The target is the NTR domain of mouse secreted frizzled-related protein 2.

Target sequence: CEACKTKNEDDNDIMETLCKNDFALKIKVKEITYINRDTKIILETKSKTIYKLNGVSERDLKKSVLWLKDSLQCTCEEMNDINAPYLVMGQKQGGELVITSVKRWQKGQREFKRISRSIRKLQC

Starting nanobody, numbered sequentially along the chain: QLQLVESGGGLVQAGGSLRLSCTASGSALLMGWFRQGPGKEREFVAVINYIEDKPYYVDSVKGRFTISRDNAKNTLYLQMNSLKSEDTAVYYCAAIGRRNIIPGYWGKGTRVTVSS

Structure prediction before any mutation:
Amino acid sequence: CEACKTKNEDDNDIMETLCKNDFALKIKVKEITYINRDTKIILETKSKTIYKLNGVSERDLKKSVLWLKDSLQCTCEEMNDINAPYLVMGQKQGGELVITSVKRWQKGQREFKRISRSIRKLQC
Amino acid sequence: QLQLVESGGGLVQAGGSLRLSCTASGSALLMGWFRQGPGKEREFVAVINYIEDKPYYVDSVKGRFTISRDNAKNTLYLQMNSLKSEDTAVYYCAAIGRRNIIPGYWGKGTRVTVSS
Repeated sequence: CEACKTKNEDDNDIMETLCKNDFALKIKVKEITYINRDTKIILETKSKTIYKLNGVSERDLKKSVLWLKDSLQCTCEEMNDINAPYLVMGQKQGGELVITSVKRWQKGQREFKRISRSIRKLQC
Repeated sequence: QLQLVESGGGLVQAGGSLRLSCTASGSALLMGWFRQGPGKEREFVAVINYIEDKPYYVDSVKGRFTISRDNAKNTLYLQMNSLKSEDTAVYYCAAIGRRNIIPGYWGKGTRVTVSS
């Protein structure tokens, strides 16, 4: 599970991850469906904060669907509470929005303030 | 808190069969089997969810392994036939509870060794 292996410990790691991905969103989960070994995640419409879009249209986002591929192999504690908000990054693959990085969003943490600053300065 | 206890592992000759069991202390939305071979990452083996009651398998075990469950006993089974040496691993039962997004409950595992 690639989403759980991302280390976003400093600004350089965060910038590298942002540059490799097509979207970065703060989200809350509305609904989950398990399909084969994957998880289809339906987002709360009002809780979505957009930090980055590259090649991802508003039509793509209106679907409010993200995919967590190979999710049954994910073991990271960060993604283990359906009610928590998350910072997710990912790529558009075959018309689907696929999560490649996830981190549990915690209000007021210095790391998330650094992420917000890094996004505003982002140059890929 | 959901507890999972595996049993049924052991030593078996290649081509043989074993049946693993996993007893859960309560209900789950989805249960499955994973395994970790020597020097390898844990990998998905088979899953069955409560809504569709439809099994799904990793390609390497299709036609050889069968996942099933007995809801009255809160027990998940894995029937492993035509075992190969590459099936040697510690087998883990896993579950997704009501508040989980990914598997949040794991058993301690049961060892399966397939000798040639």

All structures and binding outcomes described here are computed rather than measured.

## Candidate 1: I102→V

Binder I102 rests against target S71, C74, T75, C76 and M79. The takeaway for I102→V is that predicted binding deteriorates sharply. The variant cannot be placed reliably on the target, so its contacts are unknown; the starting interface may depend on filling this patch.

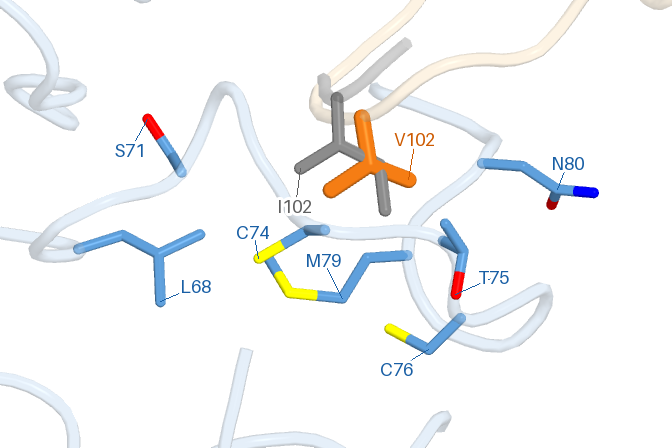
I102→V, with the old side chain gray, the new one orange, and target residues including S71, C76 and M79 blue. Only one of the repeated predictions is pictured each time, with dashes for its possible hydrogen bonds; some don't hold up in repeat predictions, and the text doesn't count them.

## Candidate 2: V47→S

Binder V47 lies against target L72. The V47→S variant is predicted to bind far less tightly than the working design, still the starting sequence. No dependable pose emerges, but a small polar serine is plausibly a poor neighbour for leucine.

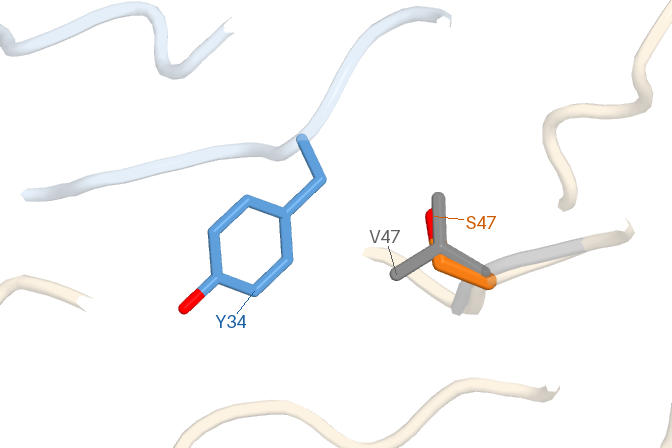
V47→S near target Y34, with the old binder laid onto the new pose.

## Candidate 3: I102→V/P103→Y

Valine again replaces I102 at the patch around target C76, while tyrosine replaces P103, which touches target L72. I102→V/P103→Y makes predicted binding much stronger, and both substitutions enter the working design.

Y103 keeps the L72 contact and hydrogen-bonds to that residue's backbone, while V102 meets target C76 and N80. Binder Y56 gains a hydrogen bond to target N36, and binder F34 and F44 leave L72. Since valine alone fares badly, the gain points to tyrosine, probably through a bond that proline cannot donate.

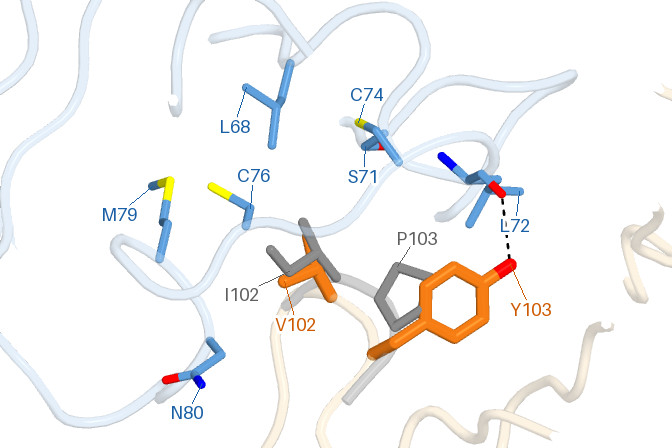
I102→V/P103→Y among target residues including L72, C76 and N80.

## Candidate 4: V102→M

The binder is altered by V102→M, where valine touches target C76 and N80. Its predicted grip tightens slightly, and methionine is kept. The longer, flexible chain reaches target L68, S71, C74, C76 and M79, and its backbone hydrogen-bonds to that of M79. Fuller occupation of this largely nonpolar pocket likely helps.

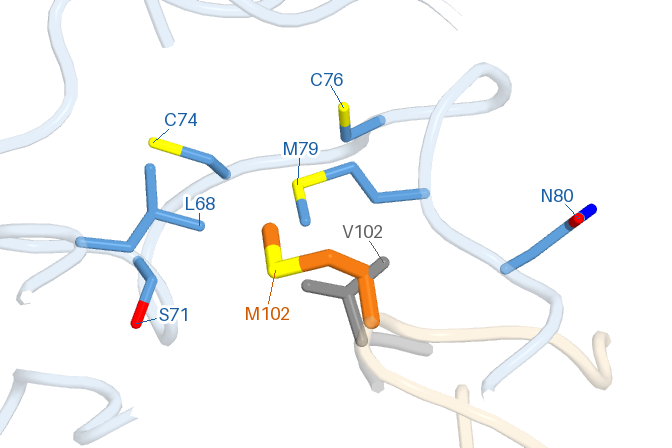
V102→M with target L68, S71, C74, C76, M79 and N80.

## Candidate 5: I51→L/R99→T

Binder I51 grazes target Y34, and binder R99 shares a backbone hydrogen bond with target I82. With I51→L/R99→T, predicted binding holds steady, and neither is adopted. T99 retains the bond, which needs no particular side chain, while L51 makes no lasting contact. Binder N49 and Y56 lose hydrogen bonds, perhaps offset by binder L29 settling against target Y34.

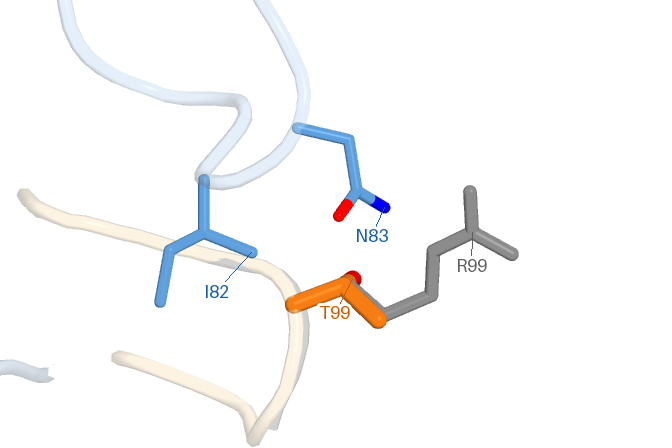
R99→T beside target I82 and N83.

## Candidate 6: Y56→E

Binder Y56 lies against target N36 and R37 and hydrogen-bonds to N36. The modelled complex with the Y56→E variant is less tight than that of the working design, so tyrosine stays. Glutamate forms a salt bridge with R37 but gives up N36, and binder N49 and E52 each lose a bond to the target backbone. The charge pair apparently cannot replace this network.

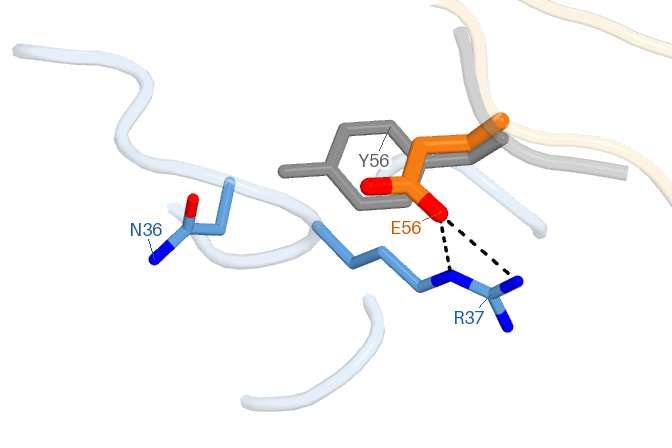
Y56→E beside target N36 and R37.

## Candidate 7: M102→I

Binder M102 spans the pocket from target L68 to M79. M102→I makes predicted binding essentially no different and is not retained. Isoleucine touches only target L68 and C76 and lacks the backbone bond to M79. A new hydrogen bond from binder N100 to target N80 may compensate.

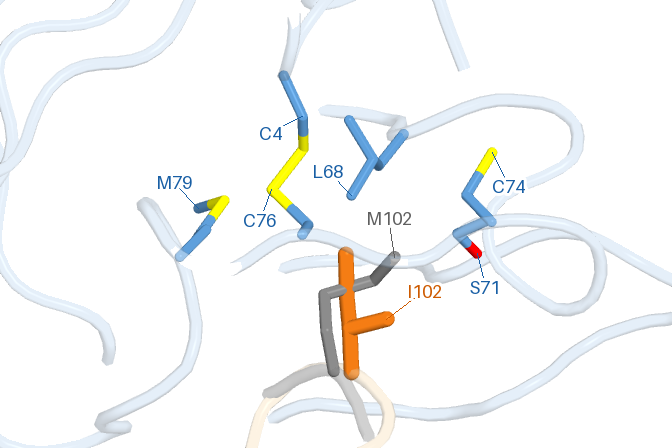
M102→I among target residues including L68, C76 and M79.

## Candidate 8: M102→L

M102→L alters the same methionine, which contacts target L68, S71, C74, C76 and M79. The predicted grip is slightly tightened, and leucine joins the working design. It touches S71, C76 and M79 and keeps the backbone bond to M79, to which binder I101 now adds its own. Leucine's shape may let the two backbones align better.

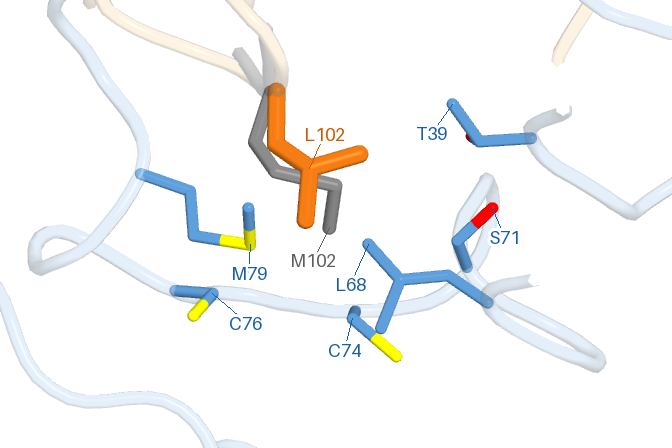
M102→L among target residues including S71, C76 and M79.

## Candidate 9: I101→V

Binder I101 nestles among target I32, M79, D81, I82 and Y86. The result for I101→V is that predicted binding deteriorates slightly, and isoleucine stays. Valine preserves the hydrogen bonds from its backbone to target Y34 and M79 but no longer reaches D81 or Y86, suggesting that the missing carbon provides useful packing.

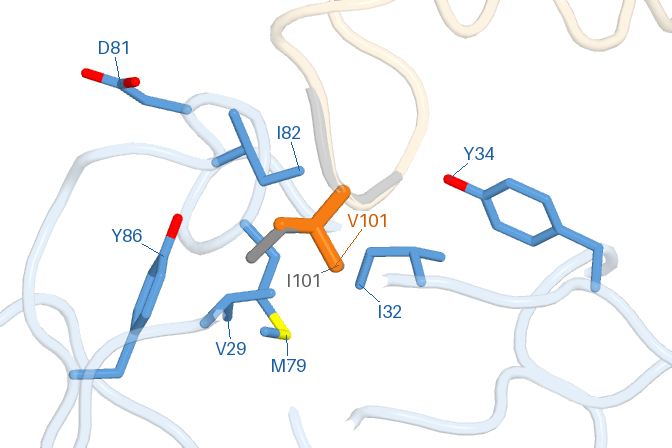
I101→V among target residues including I32, D81, I82 and Y86.

## Candidate 10: N49→S

Binder N49 hydrogen-bonds to the target backbone at Y34 and N36. The N49→S variant is expected to bind about as tightly as the working design, which is unchanged. The shorter serine has no stable contact. New packing, of binder V47 on target L72 and binder L102 on target C74, may balance the loss.

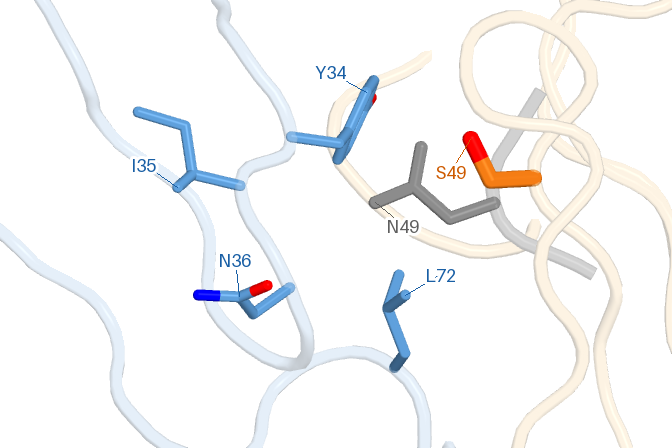
N49→S with target Y34, I35, N36 and L72.

## Candidate 11: L29→Y/N100→L

Binder L29 only brushes target Y34, whereas binder N100 touches target N80 and bonds to its backbone. L29→Y/N100→L makes predicted binding weaker and is set aside. Y29 finds no steady partner, and the L100 side chain touches N80 but cannot hydrogen-bond. Binder I101 and L102 also lose their backbone bonds to target M79. A disturbed loop is a plausible cause, although neither substitution is tested alone.

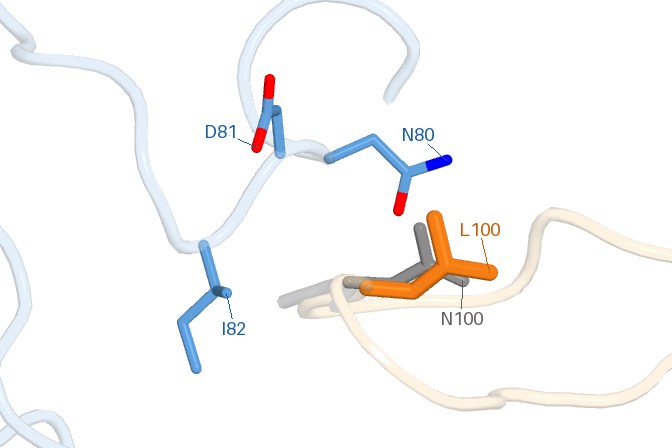
N100→L beside target N80, D81 and I82.

## Candidate 12: N49→S/Y103→P

N49→S/Y103→P replaces binder residues that bond to the target backbone, the first at Y34 and N36 and the second at L72. The predicted grip is greatly loosened, and the pair is discarded. Those bonds vanish, and proline merely skims target S71, L72 and C74. Because N49→S alone changes little, losing tyrosine is the likely cause.

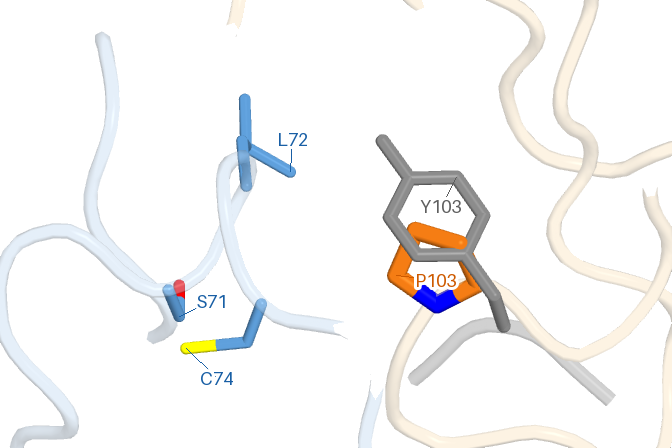
Y103→P with target S71, L72 and C74.

## Candidate 13: L29→E

Binder L29 sits at the fringe of target Y34. For L29→E, the finding is that predicted binding holds steady, and leucine remains. Glutamate makes the same marginal contact, so the position is probably exposed enough to accept a charge.

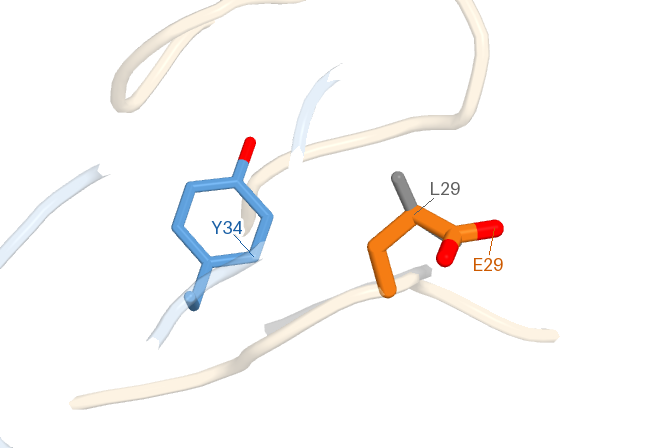
L29→E near target Y34.

## Candidate 14: V47→I

In the working design, binder V47 scarcely reaches target L72. The complex with the V47→I variant is computed to be about equally tight, and valine is kept. Isoleucine does pack against L72, while binder E52 loses its bond to target N36. Taken with the earlier serine result, this suggests that nonpolar character matters more here than added size.

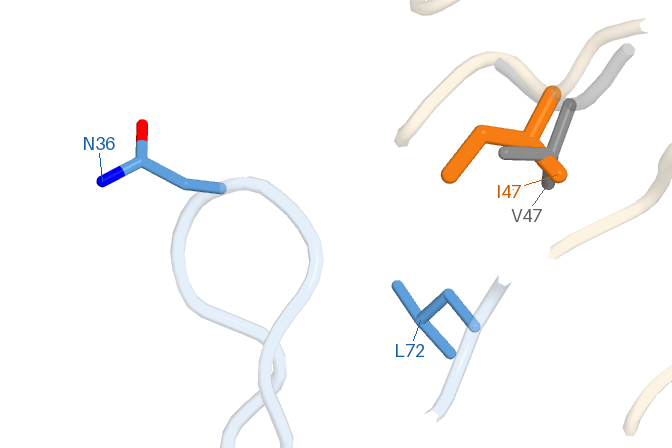
V47→I with target N36 and L72.

## Candidate 15: R99→S

Binder R99 holds target I82 backbone to backbone. R99→S makes no appreciable difference to predicted binding and is not carried forward. Serine keeps that bond, although binder I101 loses its bond to target M79. The long, charged arginine side chain appears dispensable.

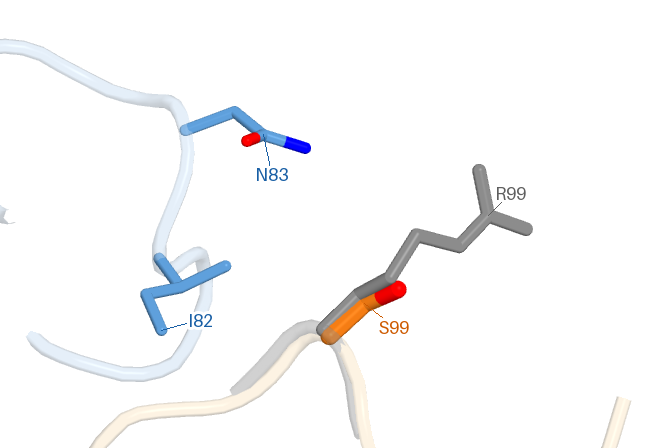
R99→S beside target I82 and N83.

## Candidate 16: L30→W/E52→W

The binder is altered by L30→W/E52→W, where L30 contacts target Y34 and L72, and E52 bonds to the backbone of target N36. Its predicted grip is loosened, and the working design stands. W30 keeps both partners, but W52 has no persistent contact. Binder Y56 shifts its bond to the N36 backbone, and binder I96 and L102 lose target Y34 and C76, respectively. The bulky rings may displace their neighbours, though their separate effects are unresolved.

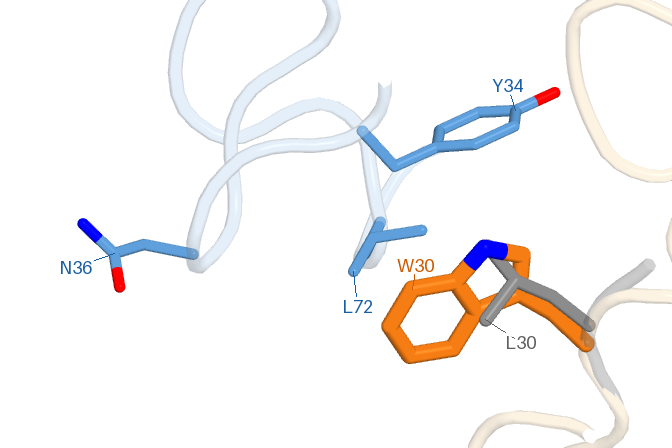
L30→W with target Y34, N36 and L72.

## Candidate 17: R99→T/Y103→W

Binder R99 bonds to the backbone of target I82, while binder Y103 both bonds to and leans on target L72. The takeaway for R99→T/Y103→W is a slight decline in predicted binding, so neither is kept. Both hydrogen bonds survive, but W103 no longer packs against L72, and binder I101 and L102 lose their bonds to target M79. The earlier tolerance at position 99 hints at a poorer fit for tryptophan, without isolating it.

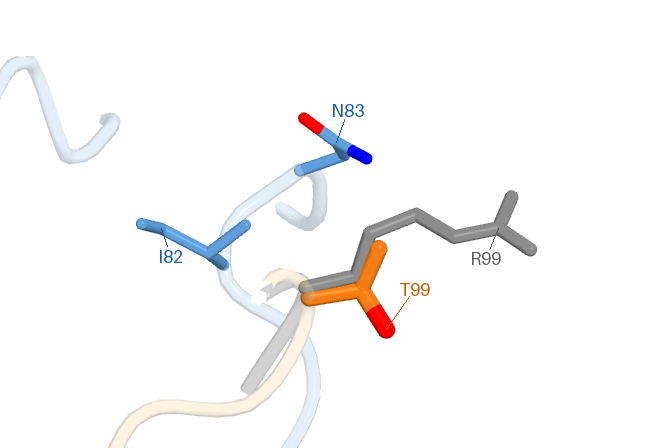
R99→T near target I82 and N83.

## The resulting design and the target's preferences

The best design overall is candidate 8, which differs from the start by I102→L/P103→Y and is predicted to bind far more strongly, with a confidently modelled interface.

Final sequence: QLQLVESGGGLVQAGGSLRLSCTASGSALLMGWFRQGPGKEREFVAVINYIEDKPYYVDSVKGRFTISRDNAKNTLYLQMNSLKSEDTAVYYCAAIGRRNILYGYWGKGTRVTVSS

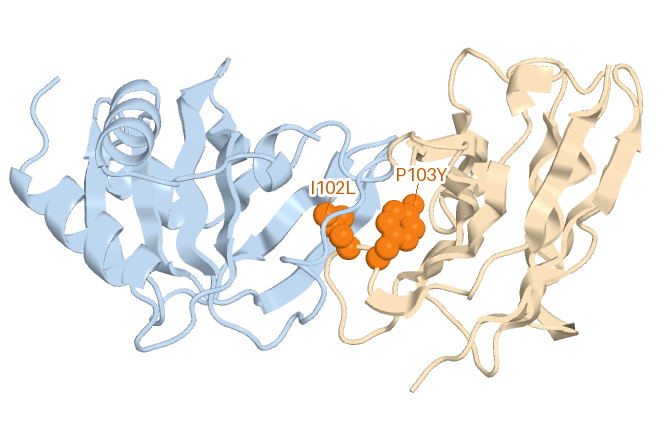
The whole final complex, with the target pale blue, the binder pale orange and the side chains of I102→L/P103→Y as orange spheres.

The predictions favor an interface carried by binder positions 101 to 103. Isoleucine suits 101, reaching across the target surface formed by I32, M79, I82 and Y86. Position 102 calls for a nonpolar side chain beside target C76 and M79, with leucine narrowly preferred and its backbone paired to M79. At 103, tyrosine both packs against target L72 and bonds to its backbone.

Around this core, the models favor tyrosine at binder position 56, facing target N36 and R37, and valine or isoleucine at binder position 47. Binder positions 29, 49 and 99 tolerate the single substitutions tried. The predictions argue against proline at 103, serine at 47, glutamate at 56 and shortening 101 or 102 to valine, as well as the pairs L29→Y/N100→L and L30→W/E52→W. Overall, they reward closely fitted nonpolar packing and hydrogen bonds to the target backbone over added bulk or charge.